# Design review: a minibinder for an Arsenicibacter rosenii peptidase C51 domain

The surface under review lies on the peptidase C51 domain-containing protein of Arsenicibacter rosenii, where strands and loops meet a stretch of helix. It mixes aromatic and aliphatic side chains with positively charged ones. The binder has 69 residues in two helices.

Target sequence: MTPPDSVLEARRACILRATASQAYVVEKTGRNDHPQIYEYFRVAGFPNAKSWDWHGRAWCGVFVYWAAKECGCVLPKGNYAMVLTWQNLKSFRLLPGEIPKPADVVTYKPYSHVEYVNIWPPDPRKLFFYADGGNTGGSVKTQIMVLRRKADVKTVIRIVR

Starting binder: SELERLEKILKDLNDQAQDVIHIYREEKREMEAAGASAGSLERLYRAYMKKLKKIKKQKQKVIDKIEAL

Folding the sequences together gives this model.
């Protein structure tokens, strides 16, 4: 039961509007400590994250989860604070040769991180794409349309179905 | 090396774009909280998009040079 393409495209647009709306989020002390970050955790099922040791509040996974829930995506049960949870969504994973689309979810080889694709140039000779994410690469802030290397991508997960 | 020089420029442009985006979103939130008119919000958006377009074009020139190496 696949929704019409117009519904899928609206959901992709919803996700990227949701991520863009979060561009103001910057950690207050560099310790994963913005009220909106606690909201990402609450939506992901962790209402007490504010009281955790801050090292346990890495938020790239729950950022991606928050936008998915804002836009009506249905995901299996899991701990979406963990990058590995996203990476292990095998039934959602693109096969080799399939081209990523806006709002597909990516994980990376060089580091433990998860983001949305914003723009993926389809020409395989193009080396870069743009991503939206939180807590990126040791960053203390949301990054929107951040440039990434296609070669660094480990998995692509299509959650808009 | 030329690649190292181009990659440093690209990183700097990437950082500039993030600053522009962050500032726009913060200004938008402040203006909305203050009851700013739709016209004022539209002018802010257009200025923001203009800055982003310029940076995106600059990034593309650098990307093209890297891809040509």

All structures and binding changes here come from computer prediction, not laboratory measurement. Each candidate is built on the baseline, the best design so far, and compared with it. The starting binder has no reliably modelled position on the target.

## 1. R29E and I63G

Versus the baseline, the variant with R29E and I63G is probably the weaker binder. The replacements reverse a charge on the binder's first helix and remove a side chain from its second. Glycine tends to destabilize helices, but neither design docks convincingly and the two effects cannot be separated.

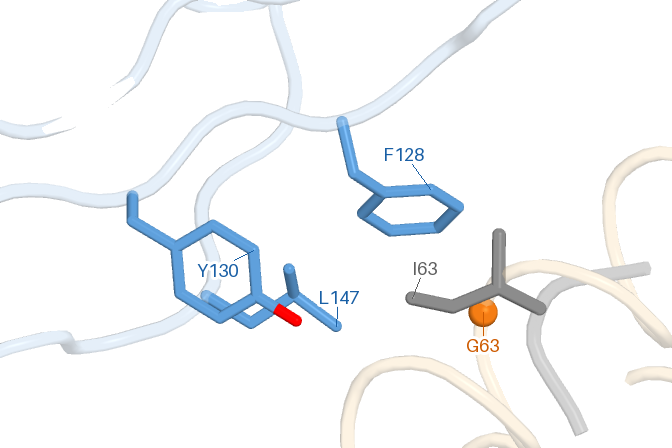
I63G near target Phe128, Tyr130 and Leu147, with the old side chain in gray, the new in orange and target residues in blue. Only one of the repeated predictions is pictured each time, with dashes for its possible hydrogen bonds; the text follows the consensus of the predictions, so the two can differ.

## 2. Q18N

For Q18N, we'd expect weaker binding than the baseline's. Asparagine keeps the amide on the first helix but shortens its reach. Placement remains uncertain, so no contact explains the result.

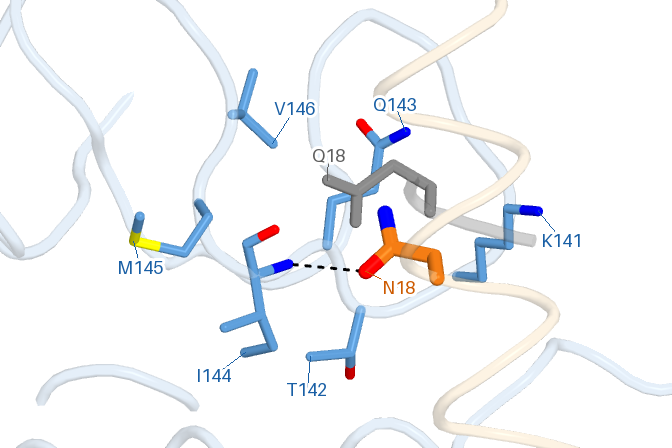
Q18N beside target residues Lys141 through Val146.

## 3. E7G

E7G lowers predicted affinity. It removes an acidic side chain early in the first helix and may loosen that helix, though there is no dependable interface to inspect.

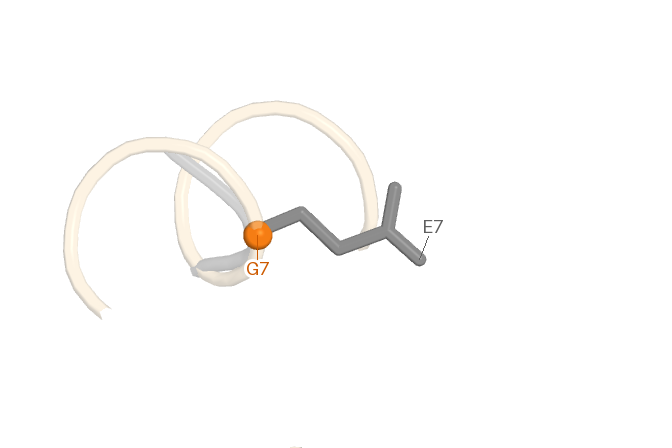
E7G, with the old binder overlaid on the new pose and no target residue close enough to draw.

## 4. E67N

The thing to know about E67N is that it weakens the modelled interaction. A negative charge near the end of the second helix becomes a shorter, neutral amide. Docking is again too uncertain to show why this matters.

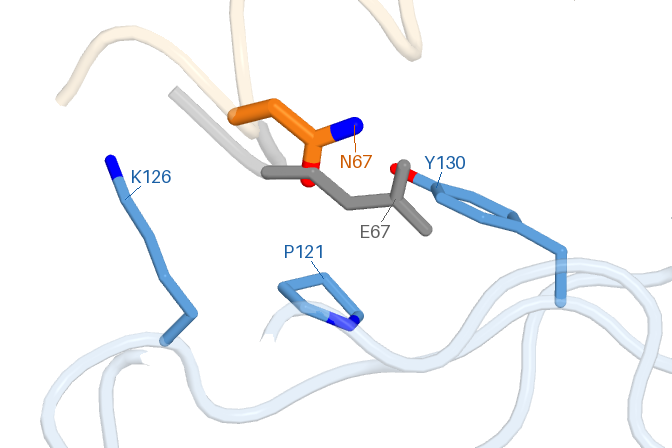
E67N near target Pro121, Lys126 and Tyr130, with the old binder overlaid on the new pose.

## 5. Q18E

Predicted binding for Q18E seems weaker than for the baseline. Glutamate matches glutamine's length but adds charge and loses the side chain's hydrogen-bond donor. With no trustworthy pose, the cause stays open, and the starting design remains the baseline.

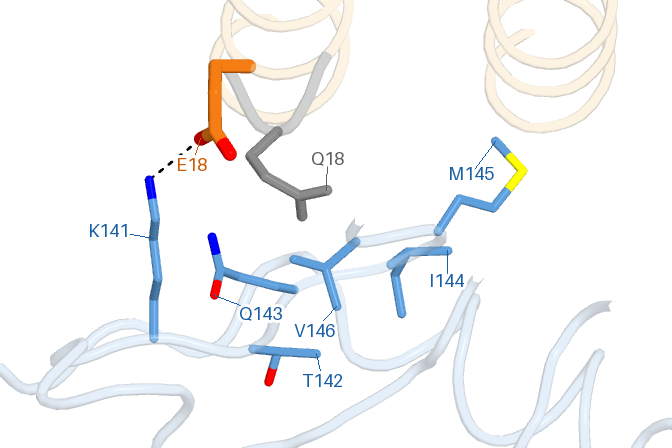
Q18E beside target residues Lys141 through Val146.

## 6. R25Y

As a result of R25Y, computed affinity increases greatly. The binder now takes a defined position, with Tyr25 of its first helix lying against the target's helical Ala20 and Ala23. These small, nonpolar residues plausibly suit a flat ring better than a flexible, charged arginine. This candidate becomes the baseline.

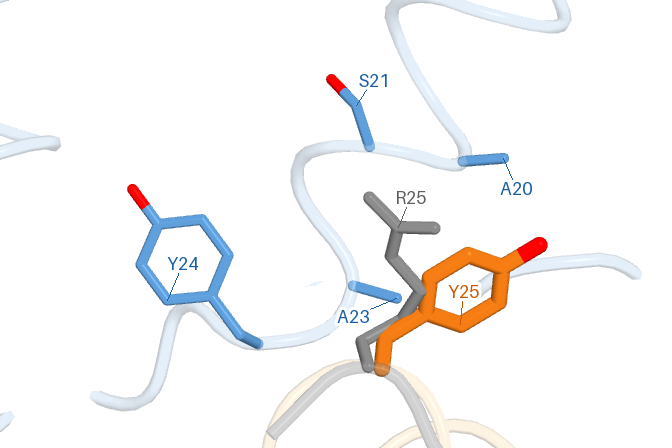
R25Y with target Ala20, Ser21, Ala23 and Tyr24.

## 7. Q18S

Versus the new baseline, Q18S is probably the weaker binder. Binder Gln18 rests against target Gln143 and Val146 and hydrogen-bonds to the backbone of Ile144. Serine still touches Gln143 and bonds to it and Lys141, but loses Val146 and the backbone bond. Together with the asparagine and glutamate results, this suggests that both glutamine's length and its neutral amide matter.

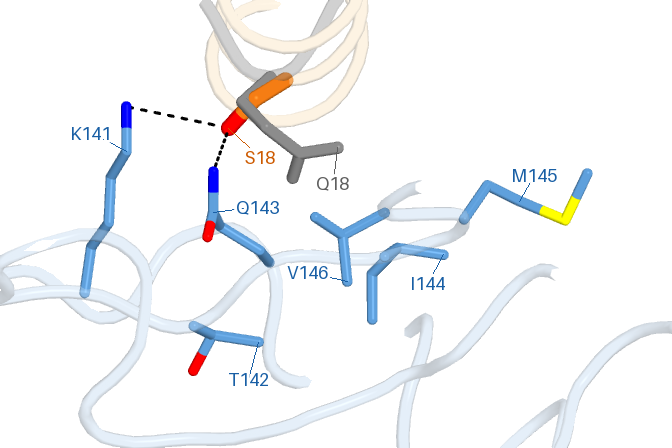
Q18S beside target residues Lys141 through Val146.

## 8. H22N

For H22N, we'd expect binding to fall below the baseline's. On the first helix, His22 hydrogen-bonds to the target's Ala23 backbone and leans against its loop residues Tyr24 and Val26. Asparagine retains that bond and adds bonds to target Lys141 and the Thr142 backbone, but leaves Tyr24 and Val26. The extra polar contacts apparently cannot replace the ring's fit.

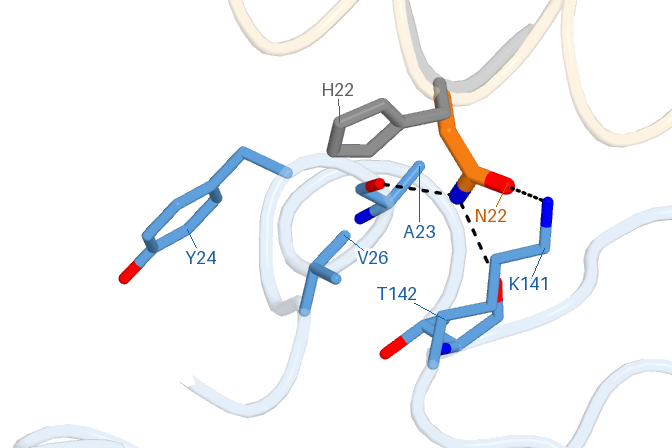
H22N among target Ala23, Tyr24, Val26, Lys141 and Thr142.

## 9. E26T and I63M

Together, E26T and I63M raise predicted affinity by a large margin. Binder position 26 only grazes target Tyr24 before and after, while position 63 stays against target Phe128 and Leu147. Flexible methionine may fit that hydrophobic patch better, or losing the glutamate may help. The unchanged contact partners cannot settle which, and both replacements enter the baseline.

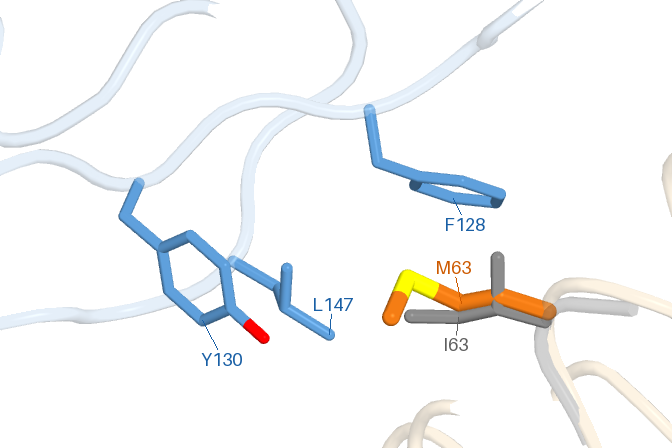
I63M with target Phe128, Tyr130 and Leu147.

## 10. K59M

K59M strengthens the modelled interaction with the target. Lys59, on the binder's second helix, only brushes target Tyr130, Met145 and Leu147, whereas methionine settles against Leu147. An uncharged chain of similar length likely suits this nonpolar strand surface better. The replacement is carried forward.

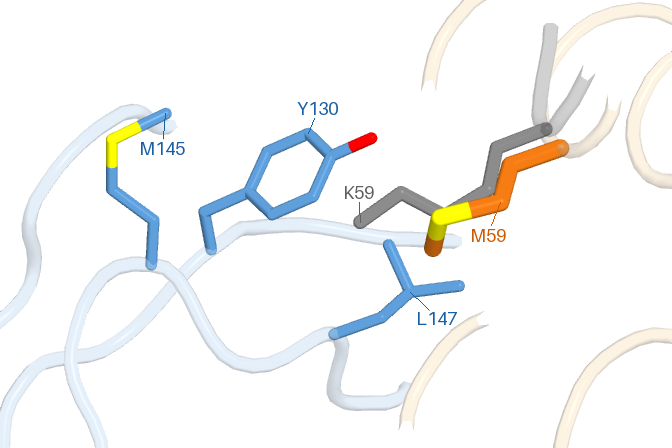
K59M with target Tyr130, Met145 and Leu147.

## 11. H22F

Predicted binding for H22F seems weaker than for the baseline. Phenylalanine preserves contact with target Tyr24 and Val26 but cannot hydrogen-bond to the Ala23 backbone. Since asparagine keeps the bond without that packing and also falls short, the position appears to favor histidine's combination of ring and polar nitrogen.

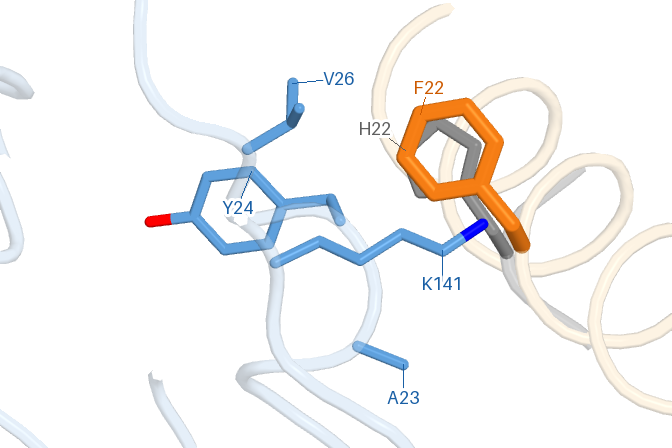
H22F among target Ala23, Tyr24, Val26 and Lys141.

## 12. N14H

With N14H, computed affinity roughly holds. Like Asn14, the histidine on the first helix touches target Leu147 and hydrogen-bonds to its backbone, and it also reaches Val146. Gains elsewhere, including binder Tyr25 against target Ile144, may offset losses such as the salt bridge from binder Asp19 to target Lys141. The baseline keeps Asn14.

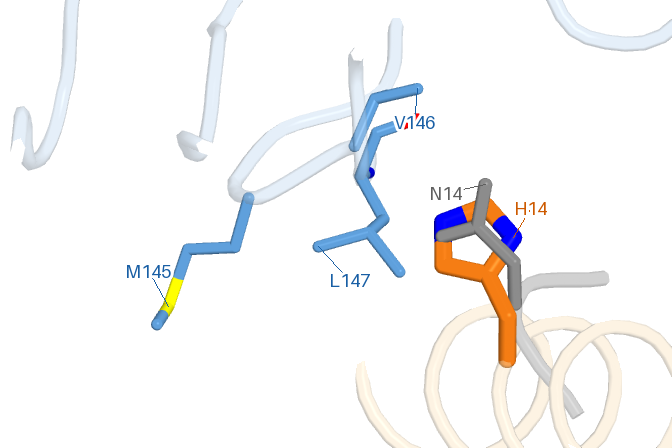
N14H beside target Met145, Val146 and Leu147.

## 13. N14M and R29E

Versus the baseline, the variant with N14M and R29E is probably the weaker binder. Met14 touches target Val146 but gives up Leu147 and its backbone bond, while Glu29 stays against target Tyr24 as arginine does. Among other shifts, binder His22 loses its bond to target Ala23. The missing backbone bonds are a plausible cause, but neither replacement is tested alone.

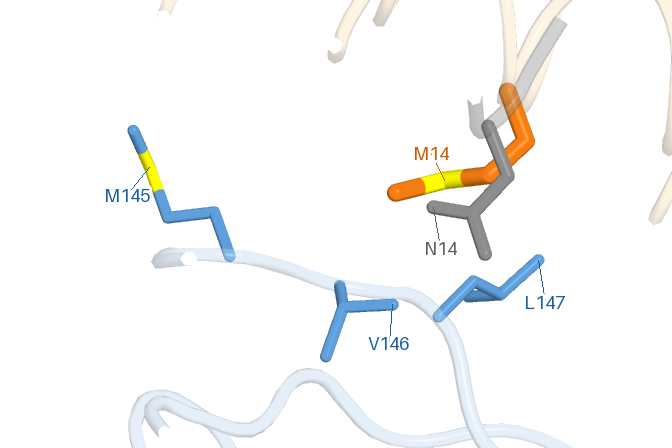
N14M beside target Met145, Val146 and Leu147.

## 14. R29H

For R29H, we'd expect binding on par with the baseline's. Histidine takes over arginine's contact with target Tyr24. Binder Tyr25 and Met59 gain contacts with target Ile144 and Tyr130, respectively, perhaps compensating as binder Asp19 loses its salt bridge and His22 loses target Ala23 and Tyr24. The baseline keeps Arg29.

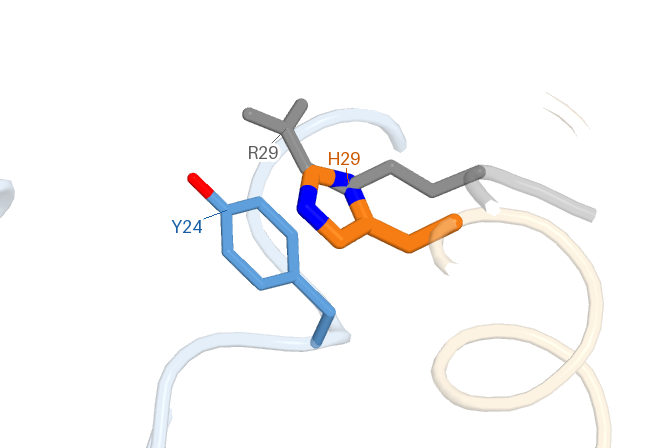
R29H beside target Tyr24.

## 15. H22F and R29H

Combining H22F and R29H lowers predicted affinity. His29 still meets target Tyr24, but Phe22 loses Tyr24 and the Ala23 bond, lying against target Val26 and Lys141 instead. Binder Asp19 also loses its salt bridge. The single replacements point to H22F as the likelier cause.

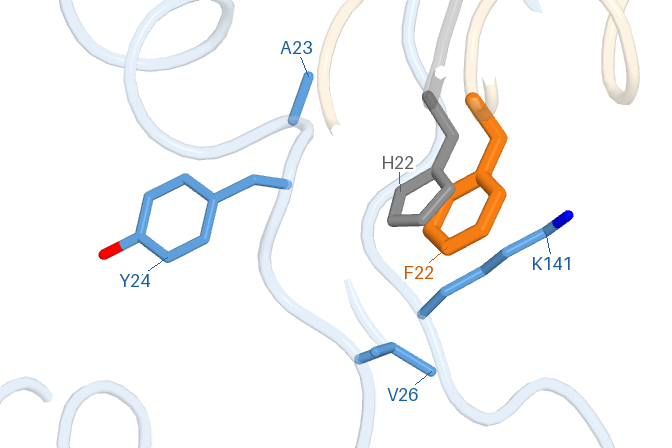
H22F among target Ala23, Tyr24, Val26 and Lys141.

## 16. Q60E

Q60E leaves the modelled interaction about as strong as before. Gln60, on the second helix, only skims target Lys126, and glutamate makes no lasting contact despite its complementary charge. Binder Asp19 loses target Lys141 and binder His22 loses target Val26, with no evident net cost. The baseline stands.

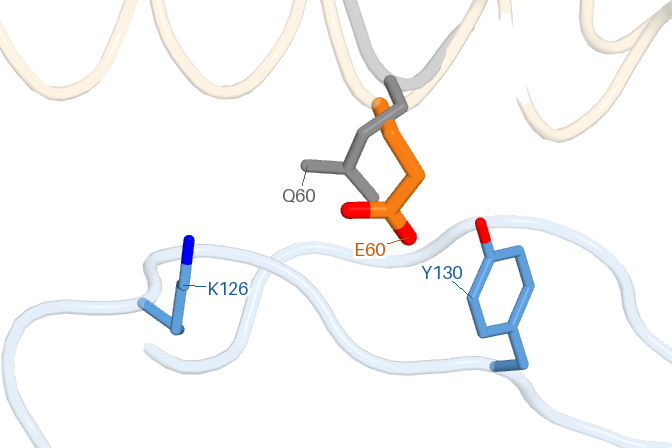
Q60E near target Lys126 and Tyr130.

## What this target wants

The best design comes from candidate 10 and carries R25Y, E26T, K59M and I63M. It is predicted to bind far better than the start, through a confidently modelled interface.

Final binder: SELERLEKILKDLNDQAQDVIHIYYTEKREMEAAGASAGSLERLYRAYMKKLKKIKKQMQKVMDKIEAL

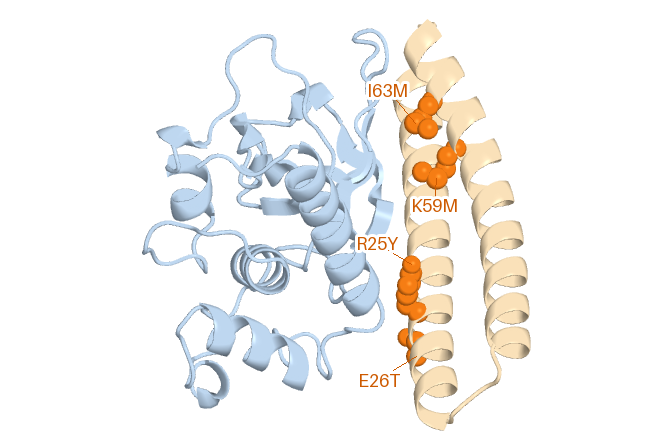
The final complex, with the target in pale blue, the binder in pale orange and side chains that differ from the start as orange spheres.

The predictions favor nonpolar coverage in two places. One is an aromatic residue at binder position 25, over target Ala20 and Ala23. The other is target Phe128 and Leu147, covered by binder Leu10, Met59, Met63 and Ile66. Methionine outperforms lysine at 59, while Met63 is supported only in combination with Thr26.

Along the first helix, the models favor side chains that both pack and hydrogen-bond to target backbone: asparagine or histidine at 14 for Leu147, glutamine at 18 for Ile144, and histidine at 22 for Ala23. Binder Glu7 and Glu67 form salt bridges with target Arg149 and Lys126 and look worth keeping, although their replacements were tested only while docking was uncertain. Position 29 tolerates histidine and position 60 glutamate, and the Asp19 salt bridge seems dispensable.

The predictions argue against shortening or charging binder Gln18, against replacing His22 with a plain amide or a nonpolar ring, and, more tentatively, against glycine in the helices.